Engineer: Which surface does our nanobody cover on this DUF167 domain-containing protein from a Candidatus Helarchaeota archaeon?

Target: MTVIVKPRSKQVFITQVDPTTYEIAIKSKPEKGKANKEIIEELAKFFKTKKSQITILKGHKSRQKIIQIEDF

Starting nanobody: QVQLVESGGGLVRPGGSLRLSCAASGSTFNPLLMGWYRQAPGKQRELVARILGDGRAGYADSVKGRFTISRDNAKNAVYLQMNSLKPEDTAVYYCNAVTGRVSGGDYWGQGTQVTVSS

Modelled complex:
Amino acid sequence: MTVIVKPRSKQVFITQVDPTTYEIAIKSKPEKGKANKEIIEELAKFFKTKKSQITILKGHKSRQKIIQIEDF
Amino acid sequence: QVQLVESGGGLVRPGGSLRLSCAASGSTFNPLLMGWYRQAPGKQRELVARILGDGRAGYADSVKGRFTISRDNAKNAVYLQMNSLKPEDTAVYYCNAVTGRVSGGDYWGQGTQVTVSS
């Protein structure tokens, strides 16, 4: 899936913008690793899966990320 | 407000089939994730199957190859086709939907009983 990140949000939410693309608002600043950690935590919460099943494949330093959510 | 209503439960013999349905009533509703959970007496509620908006589905190991989840986004409905039913599948089955809004959280149905018995 493609995830477009909006950092420094007052609220955390996720919107599906097309079948394979999501926009996620997070509270973290775009600091090294903090935003990526919050993204993984919130994706796990919203998609009801484990953090270990969520992998940022590309775009670790970009607002546009390629993320894999493994089966189940 | 959104309400999830399950149907299709009942009593069936081992090896039989049932199809569960869950529909959202109310206004427009576009969940990130829909799914089925089940709870047997004395056990914790467990995930059975889940389906994303793009149709990707995931299953508990205990039901893989026997159960199929599907989703109709136009109707905001989710279905569970249960084949080759076993006595250990006996449980209350709950529909679940996740919106992606902090204040919205999850929606849960009231549950439908599935009993697999000779």

Analyst: A largely hydrophobic patch around target I14, Y22, F46, F47 and F72, with K48 alongside. Numbering runs sequentially along each chain, without an antibody scheme. All structures and outcomes here are model predictions, untested by experiment.

Engineer: Is complex formation favoured or disfavoured by R50Y/R56F/G58L/D106R?

Analyst: Strongly disfavoured, the predictions say, and no reliable pose emerges. The mutations replace CDR2 arginines touching target F72 and I69, and reverse the CDR3 charge paired with target K48. Repulsion is plausible, but no single mutation can be blamed.

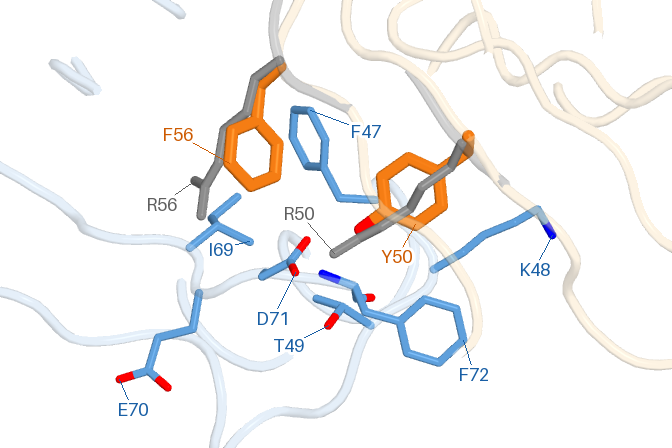
R50Y/R56F overlaid on the earlier pose near target I69 and F72, with old side chains gray, new ones orange and target residues blue. In every panel, a dashed line is a polar contact in that particular model; the text goes by what most predictions agree on, which may be fewer bonds.

Engineer: Does R50K alone lose or gain affinity relative to the start?

Analyst: It gains predicted affinity and becomes the parent sequence, the best design so far. Like arginine, this CDR2 lysine rests against target F72, but it adds hydrogen bonds to the backbone of target F47 and K48. Its shorter reach probably suits those carbonyls, outweighing lost packing between binder R101 and target F13.

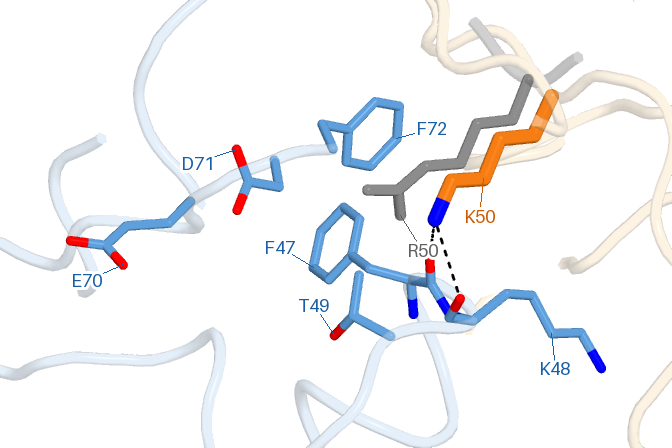
R50K beside target F47, K48 and F72.

Engineer: How does D54L, in CDR2, change affinity?

Analyst: Predicted affinity stays about level, so the parent sequence stands. Aspartate and leucine both lie against target P19, suggesting that this contact needs no charge.

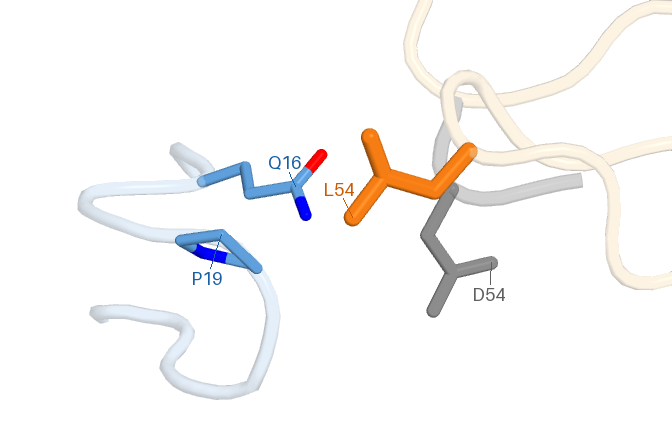
D54L with target Q16 and P19.

Engineer: Would N96K, in CDR3, be a gain or a loss for binding?

Analyst: A large predicted loss. The asparagine only grazes target K48, and the variant cannot be placed confidently. Putting one lysine near another may cause repulsion.

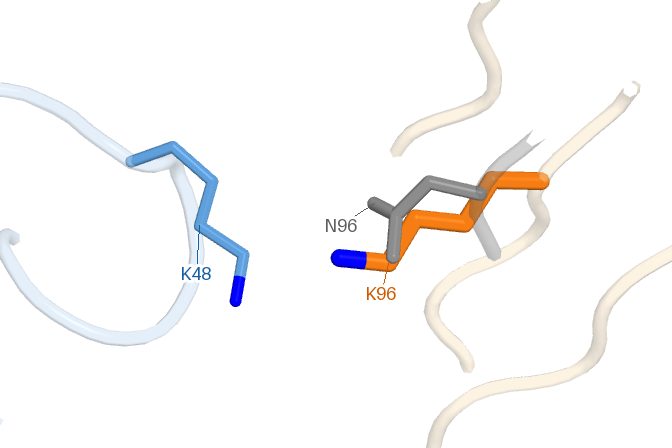
N96K near target K48.

Engineer: Gain, loss or no change from D106F?

Analyst: Loss, and the model makes it a large one. Phenylalanine still touches target K48 but cannot form aspartate's salt bridge, and binder R56 loses its packing against target F72. Nonpolar contact seems a poor substitute for the charge pair.

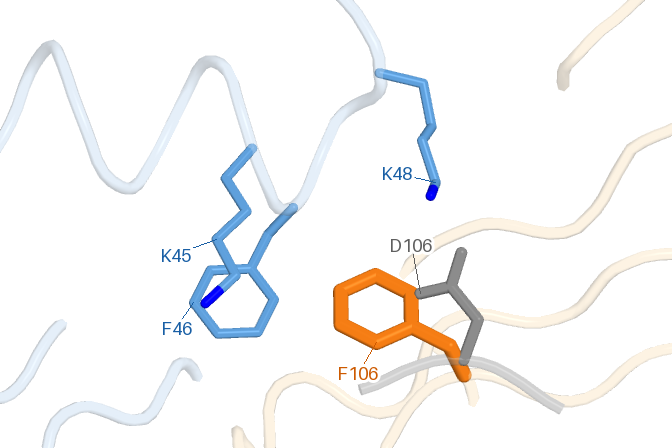
D106F with target K45, F46 and K48.

Engineer: Does L32I/K50M/L52I/A57V favour or disfavour the complex?

Analyst: It is predicted to disfavour it heavily, leaving no dependable pose. Methionine cannot donate lysine's hydrogen bonds. Isoleucine also reshapes binder position 32, in CDR1 against target I14 and Y22, and position 52, in CDR2 against target F47 and F72. This round cannot separate the effects.

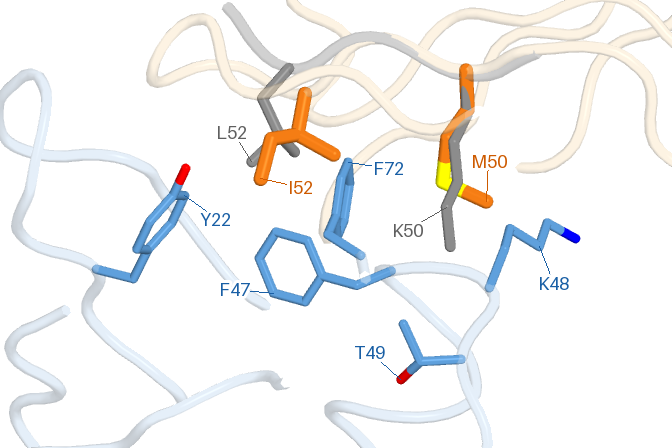
K50M/L52I overlaid on the earlier pose near target F47, K48 and F72.

Engineer: Does L52I/G100F/R101I/D106N lose or gain affinity against the parent sequence?

Analyst: It loses much of its predicted affinity, with no convincing pose. Asparagine lacks the charge that pairs with target K48, and phenylalanine may crowd the backbone hydrogen bond between binder G100 and target I14. Any of the four mutations could contribute.

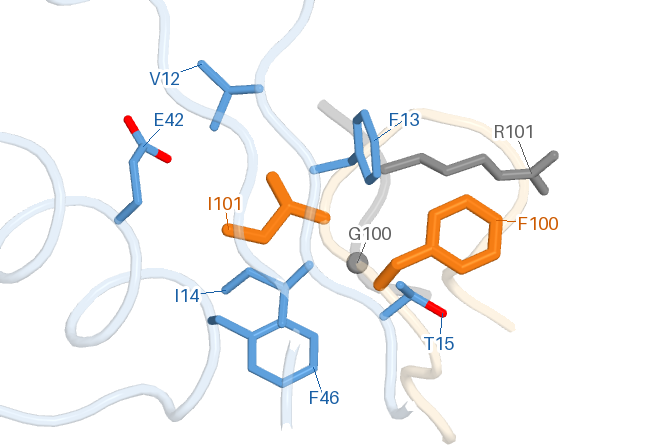
G100F/R101I near target V12, F13 and I14.

Engineer: What does K50Q do to affinity?

Analyst: It lowers it sharply in the model, and the binding pose becomes uncertain. Glutamine can donate hydrogen bonds, but it is shorter and neutral, so it probably cannot hold the backbone of target F47 and K48 as lysine does.

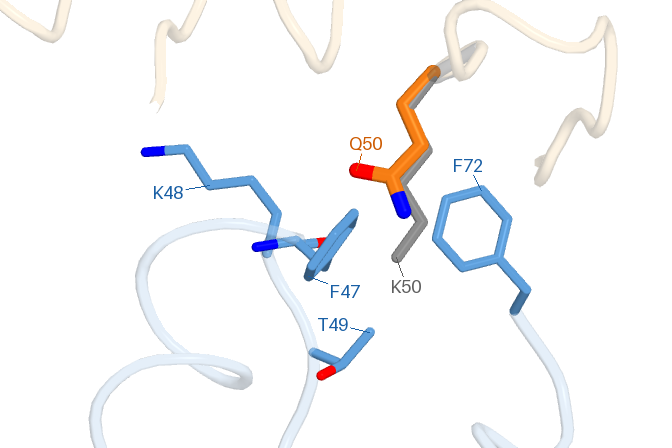
K50Q overlaid on the earlier pose beside target F47 and K48.

Engineer: Would G100A be a gain or a loss?

Analyst: A predicted loss. Alanine touches target I14, but glycine's backbone hydrogen bond to that residue disappears. Even a methyl group may keep CDR3 from lining up with the target strand.

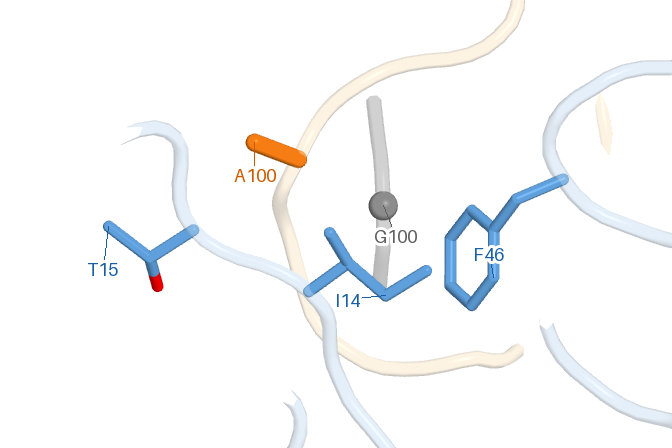
G100A with target I14, T15 and F46.

Engineer: Gain, loss or no change from D106P?

Analyst: A steep computed loss, without a trustworthy pose. Proline removes the charge facing target K48, as phenylalanine does, and may also distort CDR3.

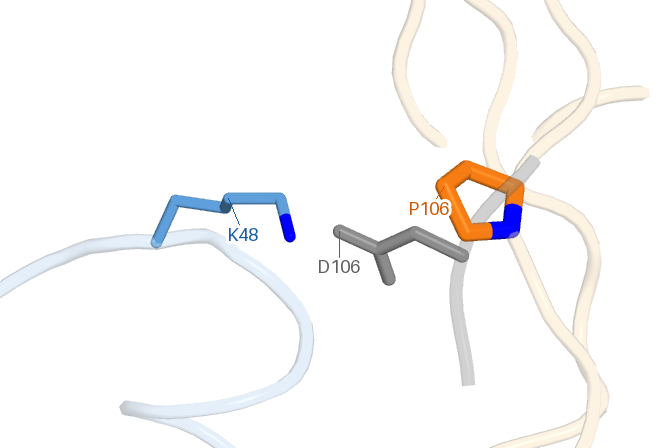
D106P near target K48.

Engineer: Is complex formation favoured or disfavoured by D54P?

Analyst: Favoured in the prediction, so it joins R50K in the parent sequence. Proline keeps the contact with target P19 and adds one with target Q16. Since leucine makes little difference here, the ring's shape or rigidity probably matters more than hydrophobicity.

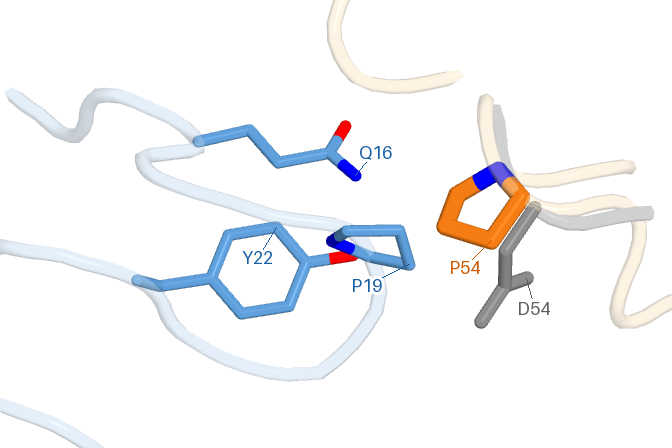
D54P with target Q16, P19 and Y22.

Engineer: Does the L52R variant lose or gain affinity?

Analyst: It loses predicted affinity. Arginine stays against target F47 and trades packing on target F72 for a salt bridge with target D71. Meanwhile, binder P54 leaves target Q16 and P19, and binder R56 loses its hydrogen bond to the target I69 backbone. The new pairing may pull CDR2 out of position.

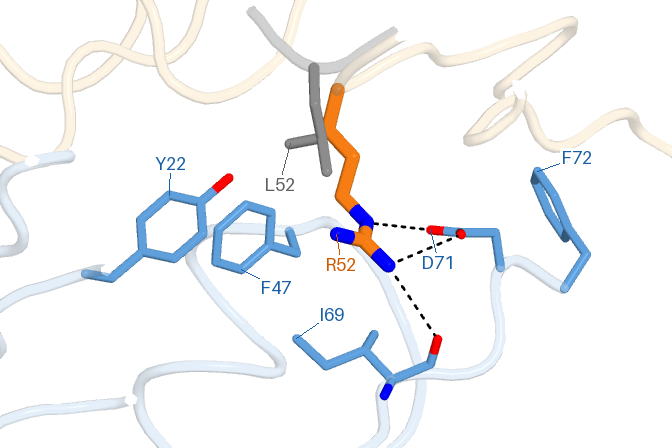
L52R among target F47, D71 and F72.

Engineer: How does G58R/Y59G/N96L/R101S change affinity?

Analyst: It is expected to lower it. Binder R58 and K50 gain salt bridges with target D71, and binder L96 meets target K48, while positions 59 and 101 offer little contact before or after. However, binder L33 loses target K48, and binder R56 loses its bond to target I69. The added contacts apparently fail to compensate.

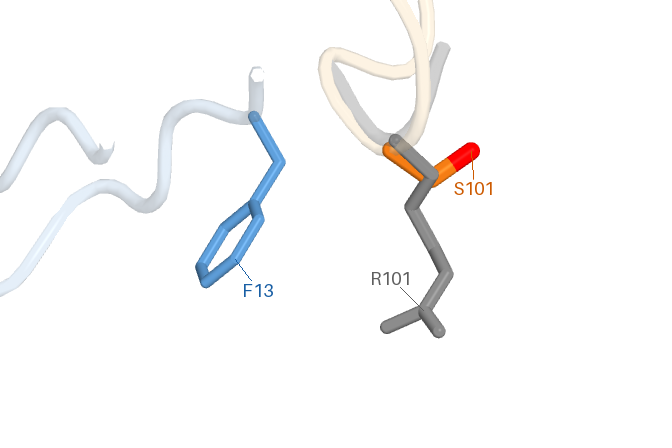
R101S near target F13.

Engineer: Would K50I be a gain or a loss for binding?

Analyst: A large modelled loss, with no settled pose. Isoleucine's side chain offers no hydrogen bonds to the backbone of target F47 and K48, which likely explains it.

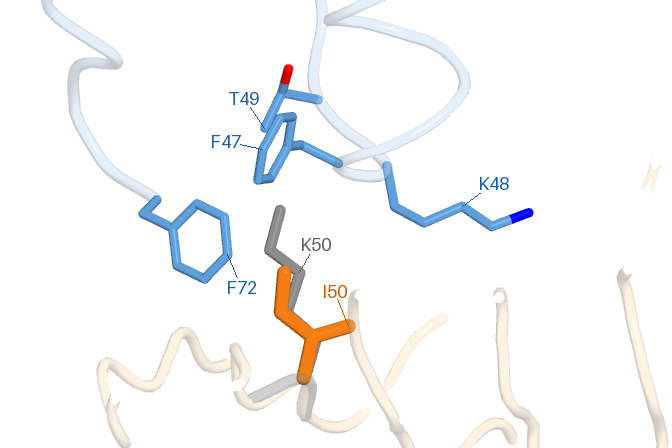
K50I overlaid on the earlier pose near target F47, K48 and F72.

Engineer: Gain, loss or no change from K50R?

Analyst: A large predicted loss. Restoring arginine keeps the packing against target F72 but gives up lysine's hydrogen bonds, and a new bond from binder R56 to the target F72 backbone does not rescue it. Positive charge alone seems insufficient.

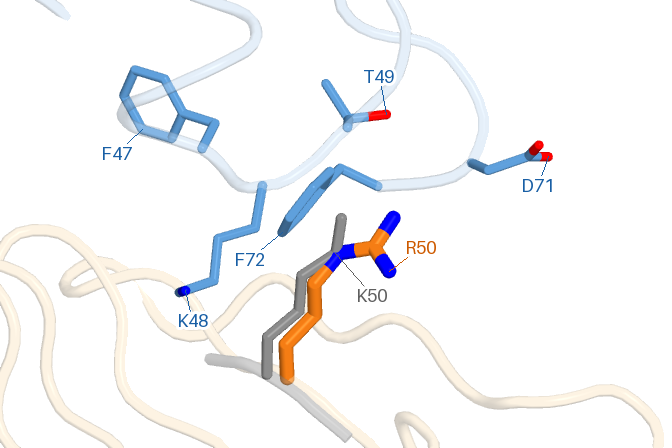
K50R beside target F47, K48 and F72.

Engineer: With P54 now present, does K50Q favour or disfavour the complex?

Analyst: The model again strongly disfavours it and finds no reliable pose. The proline evidently does not relieve the need for lysine's bonds to the target backbone.

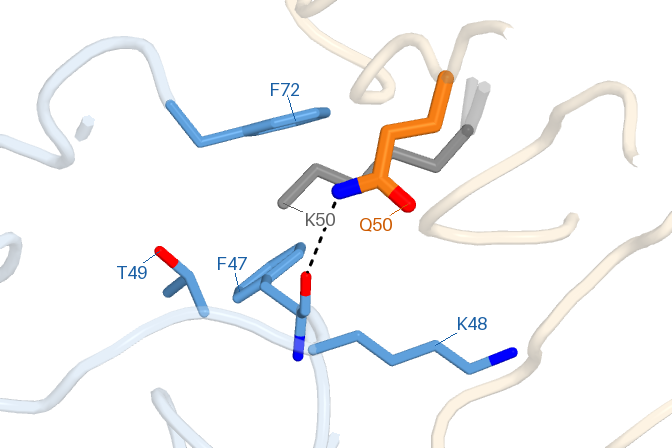
K50Q with target F47, K48 and F72.

Engineer: Does L32V/L52R/P54E/R101L lose or gain affinity?

Analyst: It gains predicted affinity, and all four mutations enter the parent sequence. Binder V32 keeps target I14, Y22 and F47 while dropping F46. Binder R52 retains target F47 and F72 and reaches M1. Binder E54 keeps target P19 and exchanges Q16 for packing and a hydrogen bond with Y22. Binder position 101 stays marginal, and R56 loses its bond to target I69.

L52R alone is unfavourable, so its effect may depend on its neighbours, or the other mutations may outweigh it.

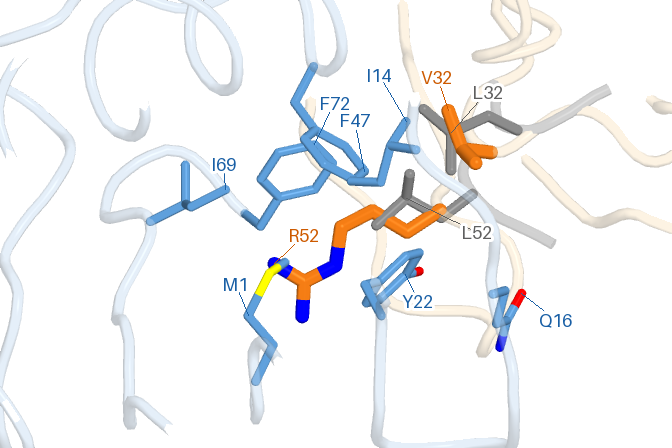
L32V/L52R among target M1, I14, Y22, F47 and F72.

Engineer: How does G53N, in CDR2, change affinity?

Analyst: It lowers predicted affinity greatly. Glycine only brushes target Q16 and Y22, whereas asparagine hydrogen-bonds to Q16. But binder V32 moves from target I14 and F47 to F46, and binder R52 loses target M1. Although binder V102 picks up target F13, the added side chain seems to disturb the central packing.

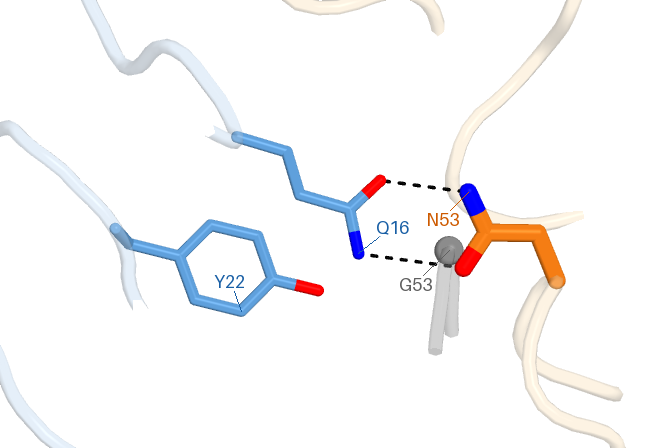
G53N with target Q16 and Y22.

Engineer: Would G58L be a gain or a loss?

Analyst: Neither, by the prediction, so it is not kept. Leucine lies against target D71 and F72, which glycine hardly reaches, and binder R52 and R56 gain hydrogen bonds to the target F72 backbone. Binder E54 loses packing against target Y22, possibly offsetting those additions.

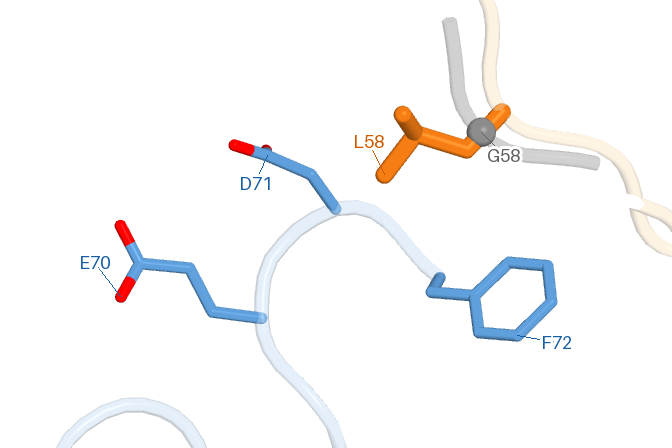
G58L near target E70, D71 and F72.

Engineer: Which design comes out best overall?

Analyst: The one carrying L32V/R50K/L52R/D54E/R101L. It is predicted to bind far better than the start, with moderate confidence in the interface.

Final nanobody: QVQLVESGGGLVRPGGSLRLSCAASGSTFNPVLMGWYRQAPGKQRELVAKIRGEGRAGYADSVKGRFTISRDNAKNAVYLQMNSLKPEDTAVYYCNAVTGLVSGGDYWGQGTQVTVSS

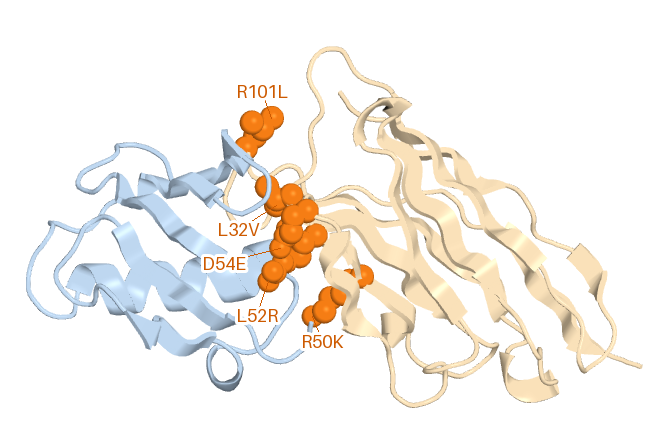
The whole final complex, with the target pale blue, the binder pale orange and side chains that differ from the start as orange spheres.

Engineer: What does this target want from a binder?

Analyst: The predictions favour hydrophobic cover secured by precise polar contacts. Binder V32, L33, R52 and V98 cover the patch around target F46 and F47. Binder position 50 needs lysine, bonded to the backbone of target F47 and K48 and, in the final design, paired with target D71. Binder position 106 favours aspartate opposite target K48. Binder position 54 is more tolerant, suiting proline or, with its accompanying mutations, a glutamate reaching target Y22.

They also favour keeping glycine at binder positions 53 and 100, and avoiding lysine at 96, near target K48. Be wary of any new salt bridge or hydrogen bond that comes at the expense of existing packing.